User: Which surface does this minibinder cover on the Tox-REase-7 domain-containing protein from Skermanella stibiiresistens?

Target: MTVSLNKRFGDAFEAAALSAIRSVVKKTRSYSHALRRITYPDARTDTFLAEVKSGAEVTLTPQIAAQLSIAKEEGLLYYLVVNMQTQVAPEVLARISSHAPSGAEGVAKGMVVRFETSSGKFFRY

Starting binder: MSEKIKERIRRSFRYIRKSLKELKESNRIFVYSEMINLLSKMKANGADPEDIKEQAEFAEKVDEGKPSGEDLKKLAEIVKKFLS

Predicted starting complex, target first:
């Protein structure tokens, strides 16, 4: 599969998923003080960050680590949105689910969700 | 309870209220997740256990697709009481 074809599938999936998530600001420049890293989460609201990945496998990257750090710093939930076939590495699942509830500074639990473009529905991973 | 915590709870409630007015299959899981996280944050900050129980019941109704306006009014009262 060519790079152009993969990019088109990924862009279409992202657009559909983001359209289904209401009330978001897309590609907001965000900074992790702990990791000294700029990232652009695919979606942001007053209460959460979200990243959309359409690949076959999602592993722990500096981008995801920075977004989790930002969510912790800013008291936001974190969502990772994947397609129905994506396999999410256990360490990514663990990092997102260990966003354990704490006081005011804590982010409650985030989650990995699947998005099915044909139905427009999200499912628990 | 700090003003930072109160503001986070206000933001969470505003998102839930707005989203429930336009509840669809496409946003249900995010609304449910926000409701669970709201009650968890309120519980961690000393909310009345009976109010938390009512919030959990309402969250389950949203997950099942049967929310009511009366349930939303009850949630609003619980949040207002907690923030007062």

Model: It covers a largely hydrophobic set of target strands bearing Phe48, Leu77, Tyr79, Met111 and Phe122, bordered by the charged Arg22, Asp46 and Arg124. The binder's second helix supplies most of the contacts. All structures and binding effects here are computed predictions, not experimental findings.

User: With the starting binder as the template, what does S33H do?

Model: This design is expected to be a much stronger binder and becomes the template. In helix 2, the binder's Ser33 hydrogen-bonds to target Tyr79. Histidine still lies against that ring, but also reaches target Leu77 and Met111 and bonds to the Lys109 backbone. It probably fills space that serine leaves open while retaining a polar contact.

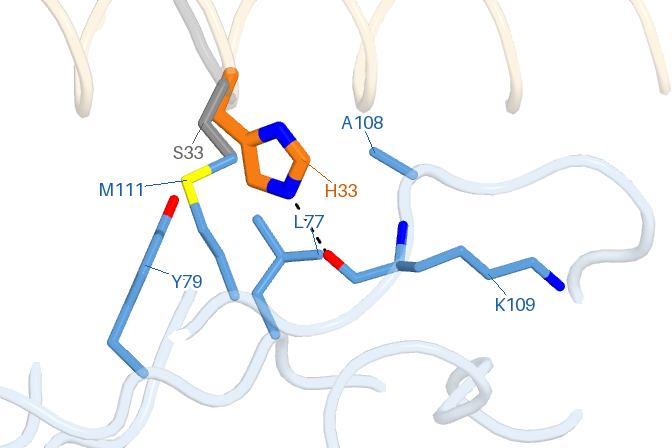
S33H is shown with the old side chain in gray, the new in orange, and target residues including Leu77, Tyr79, Lys109 and Met111 in blue. Throughout, dashed lines are the polar contacts of just the one model drawn; some don't hold up in repeat predictions, and the text doesn't count them.

User: What about E34K next door?

Model: It is predicted to be strongly deleterious. The binder's Glu34 hydrogen-bonds to target Thr47, whereas lysine rests against target Leu77. Binder Arg11 also leaves target Asp46. Lysine's side chain cannot accept a hydrogen bond, which may matter here.

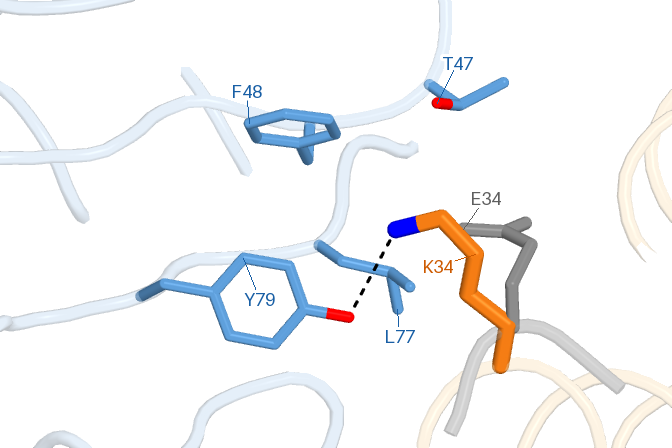
E34K is shown beside target Thr47, Phe48, Leu77 and Tyr79.

User: And I36M?

Model: The mutation is predicted to be neutral, so the template stays. Ile36, in binder helix 2, only grazes target Ala108, and methionine finds no lasting partner, so there seems little to lose or gain.

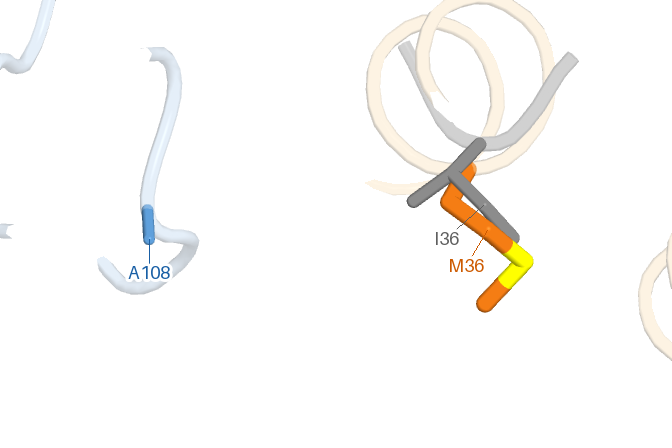
I36M appears with target Ala108.

User: How does I29T fare?

Model: A much weaker binder is expected. Ile29 in helix 2 sits against target Phe122, Phe123 and Arg124. The threonine design cannot be placed reliably, so its contacts are unknown, but a smaller, polar side chain plausibly suits this aromatic patch poorly.

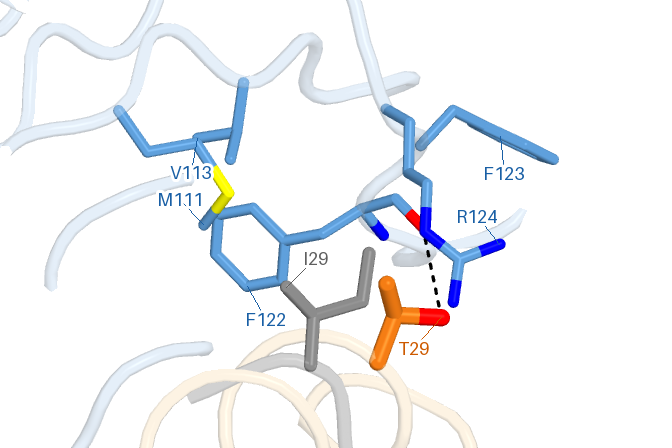
I29T is drawn with target Met111, Val113, Phe122, Phe123 and Arg124.

User: What happens with S26E?

Model: It is predicted to be strongly deleterious. Ser26, early in binder helix 2, hydrogen-bonds to the backbone of target Ala20. Glutamate loses that bond and merely brushes target Ala20, Gly120 and Phe122. A long, charged side chain probably cannot stand in for a short hydroxyl so near the backbone.

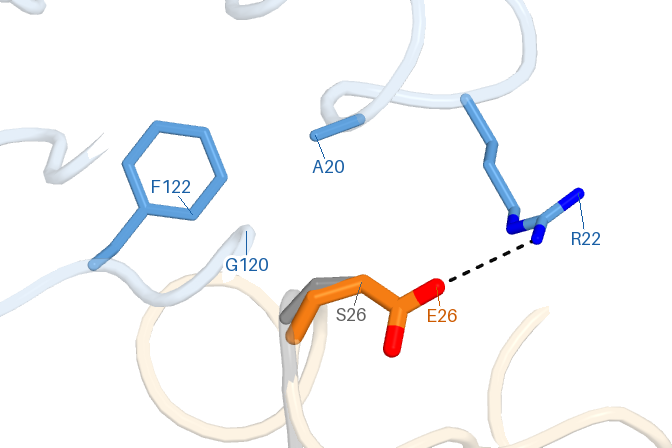
S26E is shown near target Ala20, Arg22, Gly120 and Phe122.

User: And S26H at the same position?

Model: This design is also expected to be a much weaker binder. Its placement on the target is too uncertain to read contacts from, though the ring may be too bulky where serine meets target Ala20.

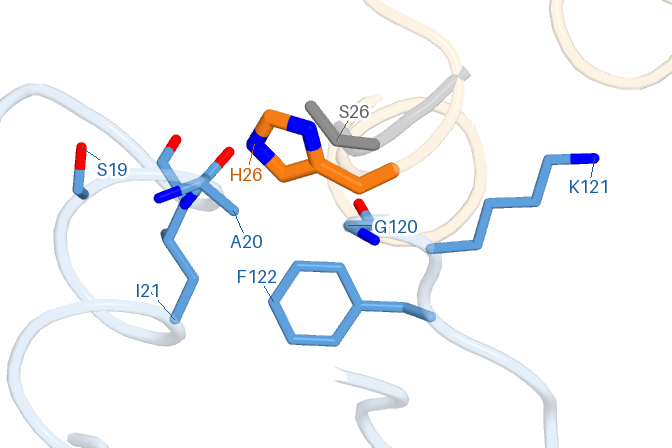
The S26H variant is laid onto the template's pose, near target Ala20, Ile21 and Phe122.

User: What do R8K and E34M do together?

Model: The pair is predicted to be strongly deleterious. In binder helix 1, Arg8 bonds to the backbone of target Ser102, while lysine only skims target Glu74 and Gly75. Binder Met34 trades the hydrogen bond with target Thr47 for packing against Phe48 and Tyr79. Either lost bond could contribute.

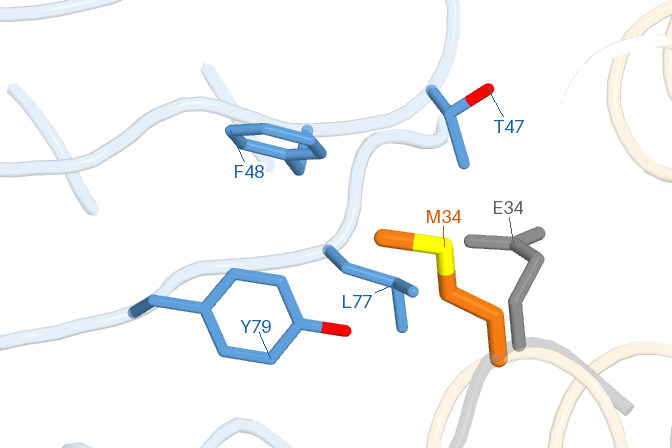
E34M appears among target Thr47, Phe48, Leu77 and Tyr79.

User: What about S26Y?

Model: Expect a much weaker binder. Tyrosine gives up serine's bond to target Ala20 and makes no stable contact. Binder Asn27 takes over that backbone bond, but binder Glu22 loses its salt bridge to target Arg22. Along with glutamate and histidine, this suggests that position 26 has little room.

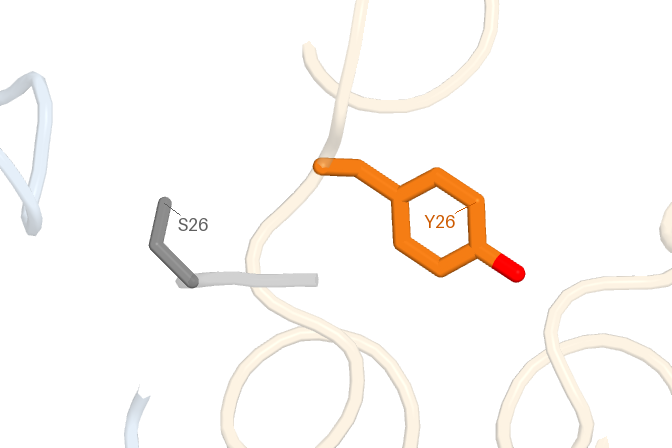
S26Y is shown with the old binder laid onto the new pose and no target residue close enough to draw.

User: How about E25L with E34M?

Model: This design is expected to be a weaker binder. In binder helix 2, Glu25 touches target Lys121, while leucine has no consistent partner. Binder Met34 again lies against target Phe48 and Tyr79 without bonding to Thr47, and binder His33 switches its hydrogen bond from target Lys109 to Tyr79. Neither mutation's effect is isolated.

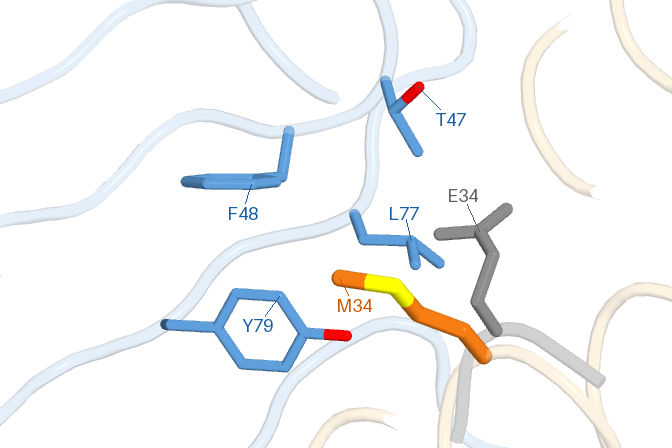
E34M is drawn against target Thr47, Phe48, Leu77 and Tyr79.

User: What does E34H do?

Model: It is predicted to be beneficial and joins S33H in the template. Like glutamate, histidine hydrogen-bonds to target Thr47, but it also bonds to Tyr79 and nestles against Phe48, Leu77 and Tyr79. Binder Tyr15 loses contact with target Phe48. The imidazole seems to combine packing with polar bonding, where lysine and methionine offer only packing.

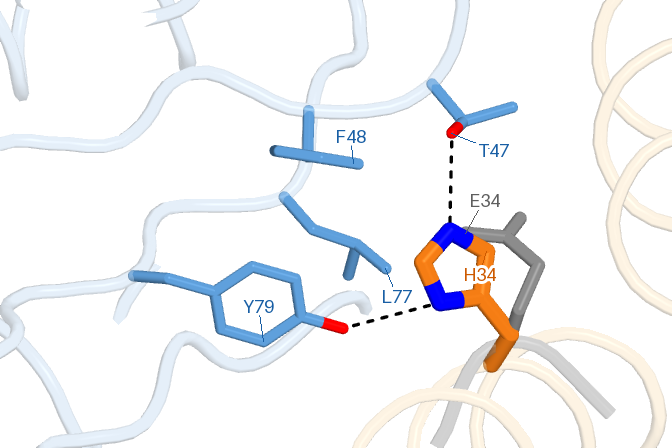
E34H is shown among target Thr47, Phe48, Leu77 and Tyr79.

User: And R11Y in helix 1?

Model: A weaker binder is expected. Arginine contacts target Asp46, and tyrosine extends this to Thr45 and Thr47. However, the binder shifts, and its Ser26 loses the bond to target Ala20. That shift, or removing a positive charge beside an aspartate, may outweigh the added packing.

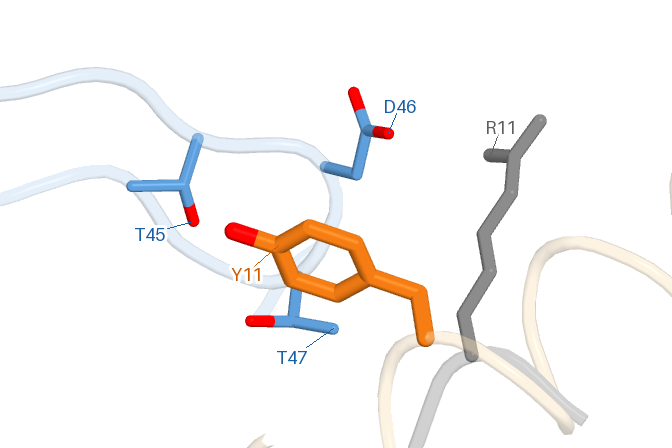
R11Y appears beside target Thr45, Asp46 and Thr47.

User: What comes of F30V with H34T?

Model: Together they are predicted to be strongly deleterious. Phe30 in binder helix 2 spans target Ile21, Tyr79, Met111, Val113 and Phe122, while valine reaches only Ile21 and Tyr79. Binder Thr34 touches target Thr47 but lacks histidine's hydrogen bonds and wider packing. The smaller side chains probably leave the central interface underfilled, though their shares cannot be separated.

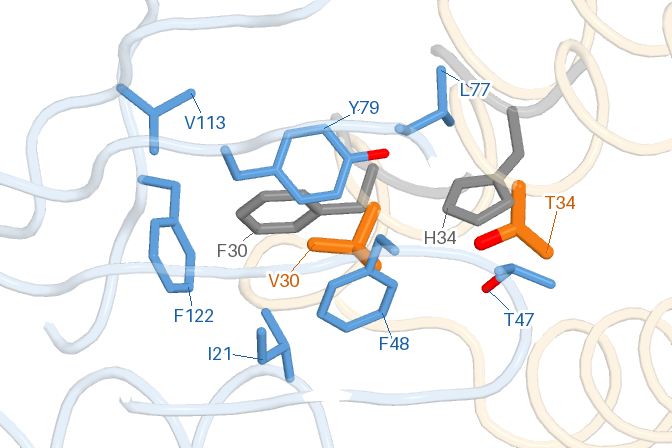
F30V and H34T are shown with target residues including Ile21, Thr47, Tyr79 and Phe122.

User: And I5L with H33Y?

Model: This design is expected to be a weaker binder. In helix 1, leucine loses Ile5's contact with target Glu105. Binder Tyr33 still meets target Tyr79 and Met111 and bonds to the Gly110 backbone, but lacks histidine's Leu77 contact and its bonds to Tyr79 and Lys109. The larger ring may fit less well, although I5L could also contribute.

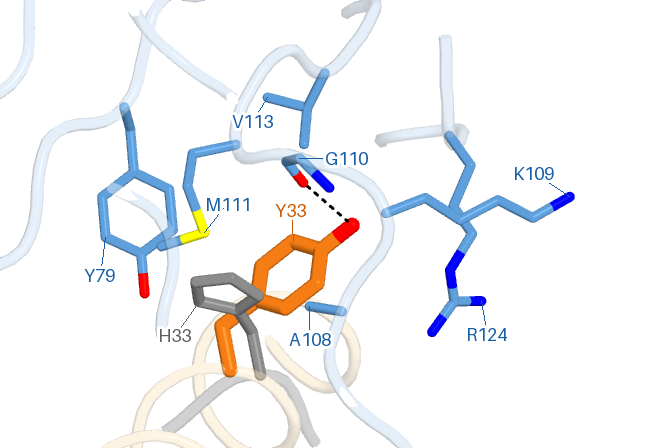
H33Y is drawn near target Tyr79, Lys109, Gly110 and Met111.

User: What about R8H with H34L?

Model: The combination is predicted to be strongly deleterious. Binder Arg8 rests on target Gly75, which histidine scarcely reaches. Binder Leu34 keeps contact with target Leu77 and Tyr79 but cannot hydrogen-bond to Thr47 or Tyr79, and binder Ser26 leaves target Ala20. This fits a need for polar bonding at position 34 without proving it.

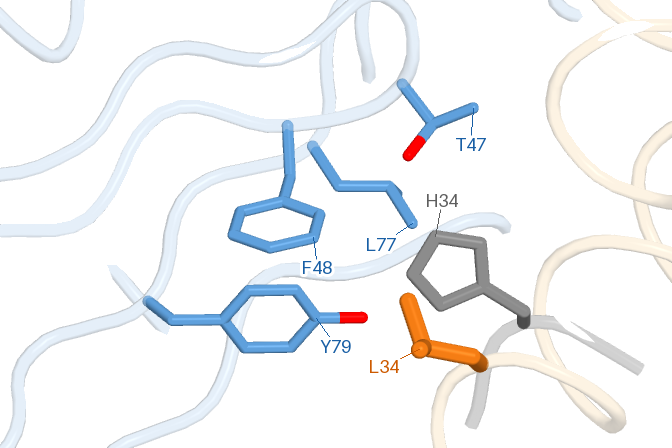
H34L appears with target Thr47, Phe48, Leu77 and Tyr79.

User: How do N27E and Y32E fare?

Model: This design is expected to be a stronger binder, and both mutations enter the template. In binder helix 2, Asn27 hardly engages target Ala20 and Arg22, and Tyr32 only grazes target Arg124. The new glutamates form salt bridges, Glu27 with Arg22 and Glu32 with Arg124. Binder Glu22 meanwhile swaps its salt bridge with Arg22 for a backbone hydrogen bond. Matching the bordering positive charges probably explains the gain, though neither mutation can be credited alone.

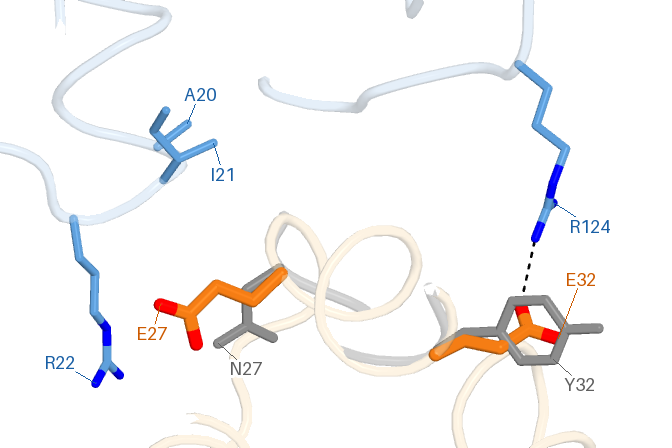
N27E and Y32E are shown with target Ala20, Ile21, Arg22 and Arg124.

User: What does D63E do in helix 3?

Model: It is predicted to be neutral and is not carried forward. Either acid forms a salt bridge with target Arg124, so the extra length appears unimportant.

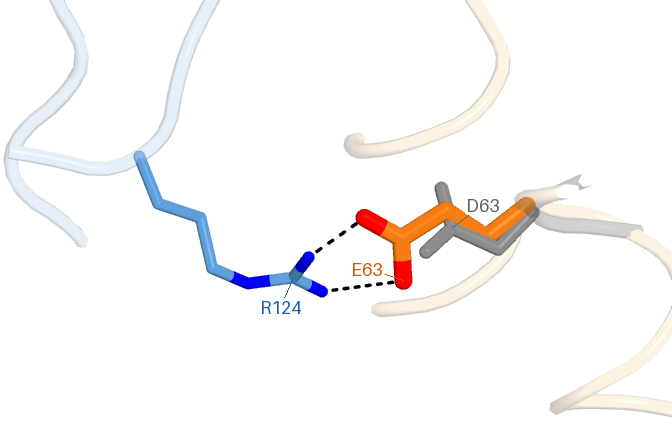
D63E is drawn beside target Arg124.

User: And E22M?

Model: Binding is expected to be about the same, and the template stays. This binder loop residue bonds to target Arg22 through its backbone, which methionine can do just as glutamate does.

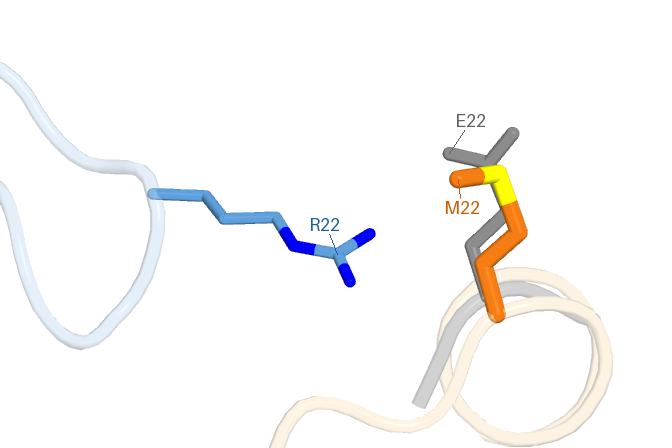
E22M appears next to target Arg22.

User: What about E22L with H33Q?

Model: A much weaker binder is expected. Binder Leu22 leans on target Arg22 without the backbone bond. Binder Gln33 keeps contact with target Tyr79 and Met111 and bonds to the Lys109 backbone, but loses histidine's bonds to Tyr79 and Gly110 and its packing against Leu77, Ser98 and Gly110. Losing the ring is a plausible cause, but leucine's effect is not tested separately.

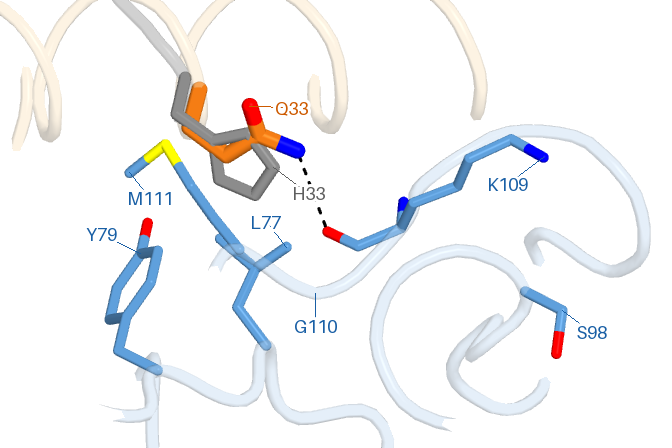
H33Q is shown among target Leu77, Tyr79, Ser98, Lys109, Gly110 and Met111.

User: How does E27A with I29V fare?

Model: The pair is predicted to be deleterious. Binder Ala27 cannot keep the salt bridge to target Arg22, although binder Glu22 resumes its own. Binder Val29 retains isoleucine's contacts with target Met111, Phe122 and Arg124 but falls short of Val113. The lost charge, the reduced packing or both may be responsible.

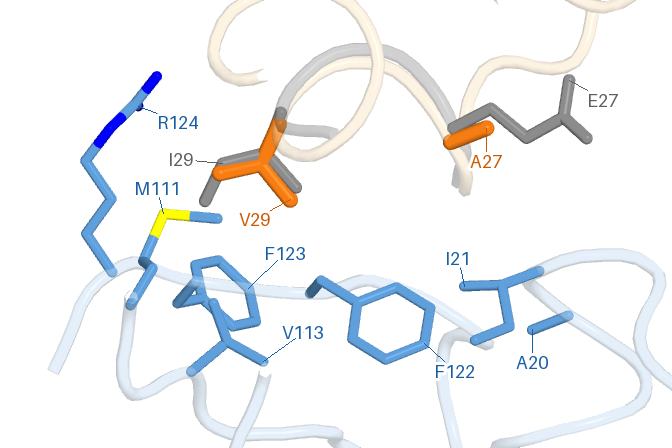
E27A and I29V are drawn with target residues including Arg22, Met111, Val113 and Phe122.

User: Which design is best overall?

Model: The one carrying N27E, Y32E, S33H and E34H, which is expected to be a much stronger binder than the start and has a confidently predicted interface.

Its sequence: MSEKIKERIRRSFRYIRKSLKELKESERIFVEHHMINLLSKMKANGADPEDIKEQAEFAEKVDEGKPSGEDLKKLAEIVKKFLS

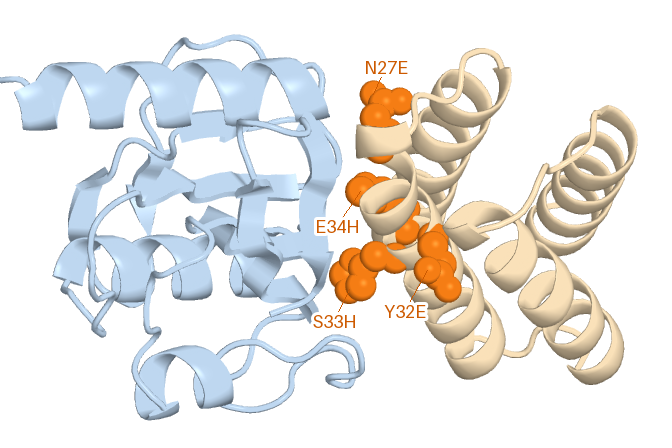
The whole complex shows the target in pale blue, the binder in pale orange, and side chains that differ from the start as orange spheres.

User: What does this target want from a binder?

Model: The predictions favor a helix that fills the hydrophobic face while satisfying the polar groups within it. On the binder, that means Ile29 and Phe30 against target Met111, Val113 and Phe122, and histidines at 33 and 34 that pack around target Leu77 and Tyr79 while hydrogen-bonding to Tyr79, Thr47 and the nearby backbone. They also favor a small serine at binder position 26 beside target Ala20, and acids at 27, 32 and 63 facing target Arg22 and Arg124.

Binder positions 22, 36 and 63 tolerate the single mutations tried, while arginine is preferred to tyrosine at 11. The predictions argue against bulk at 26, threonine at 29 and lysine at 34. With less certainty, because those mutations come in pairs, they also disfavor shrinking Phe30 or replacing either histidine with a side chain that supplies only part of its packing and hydrogen bonding.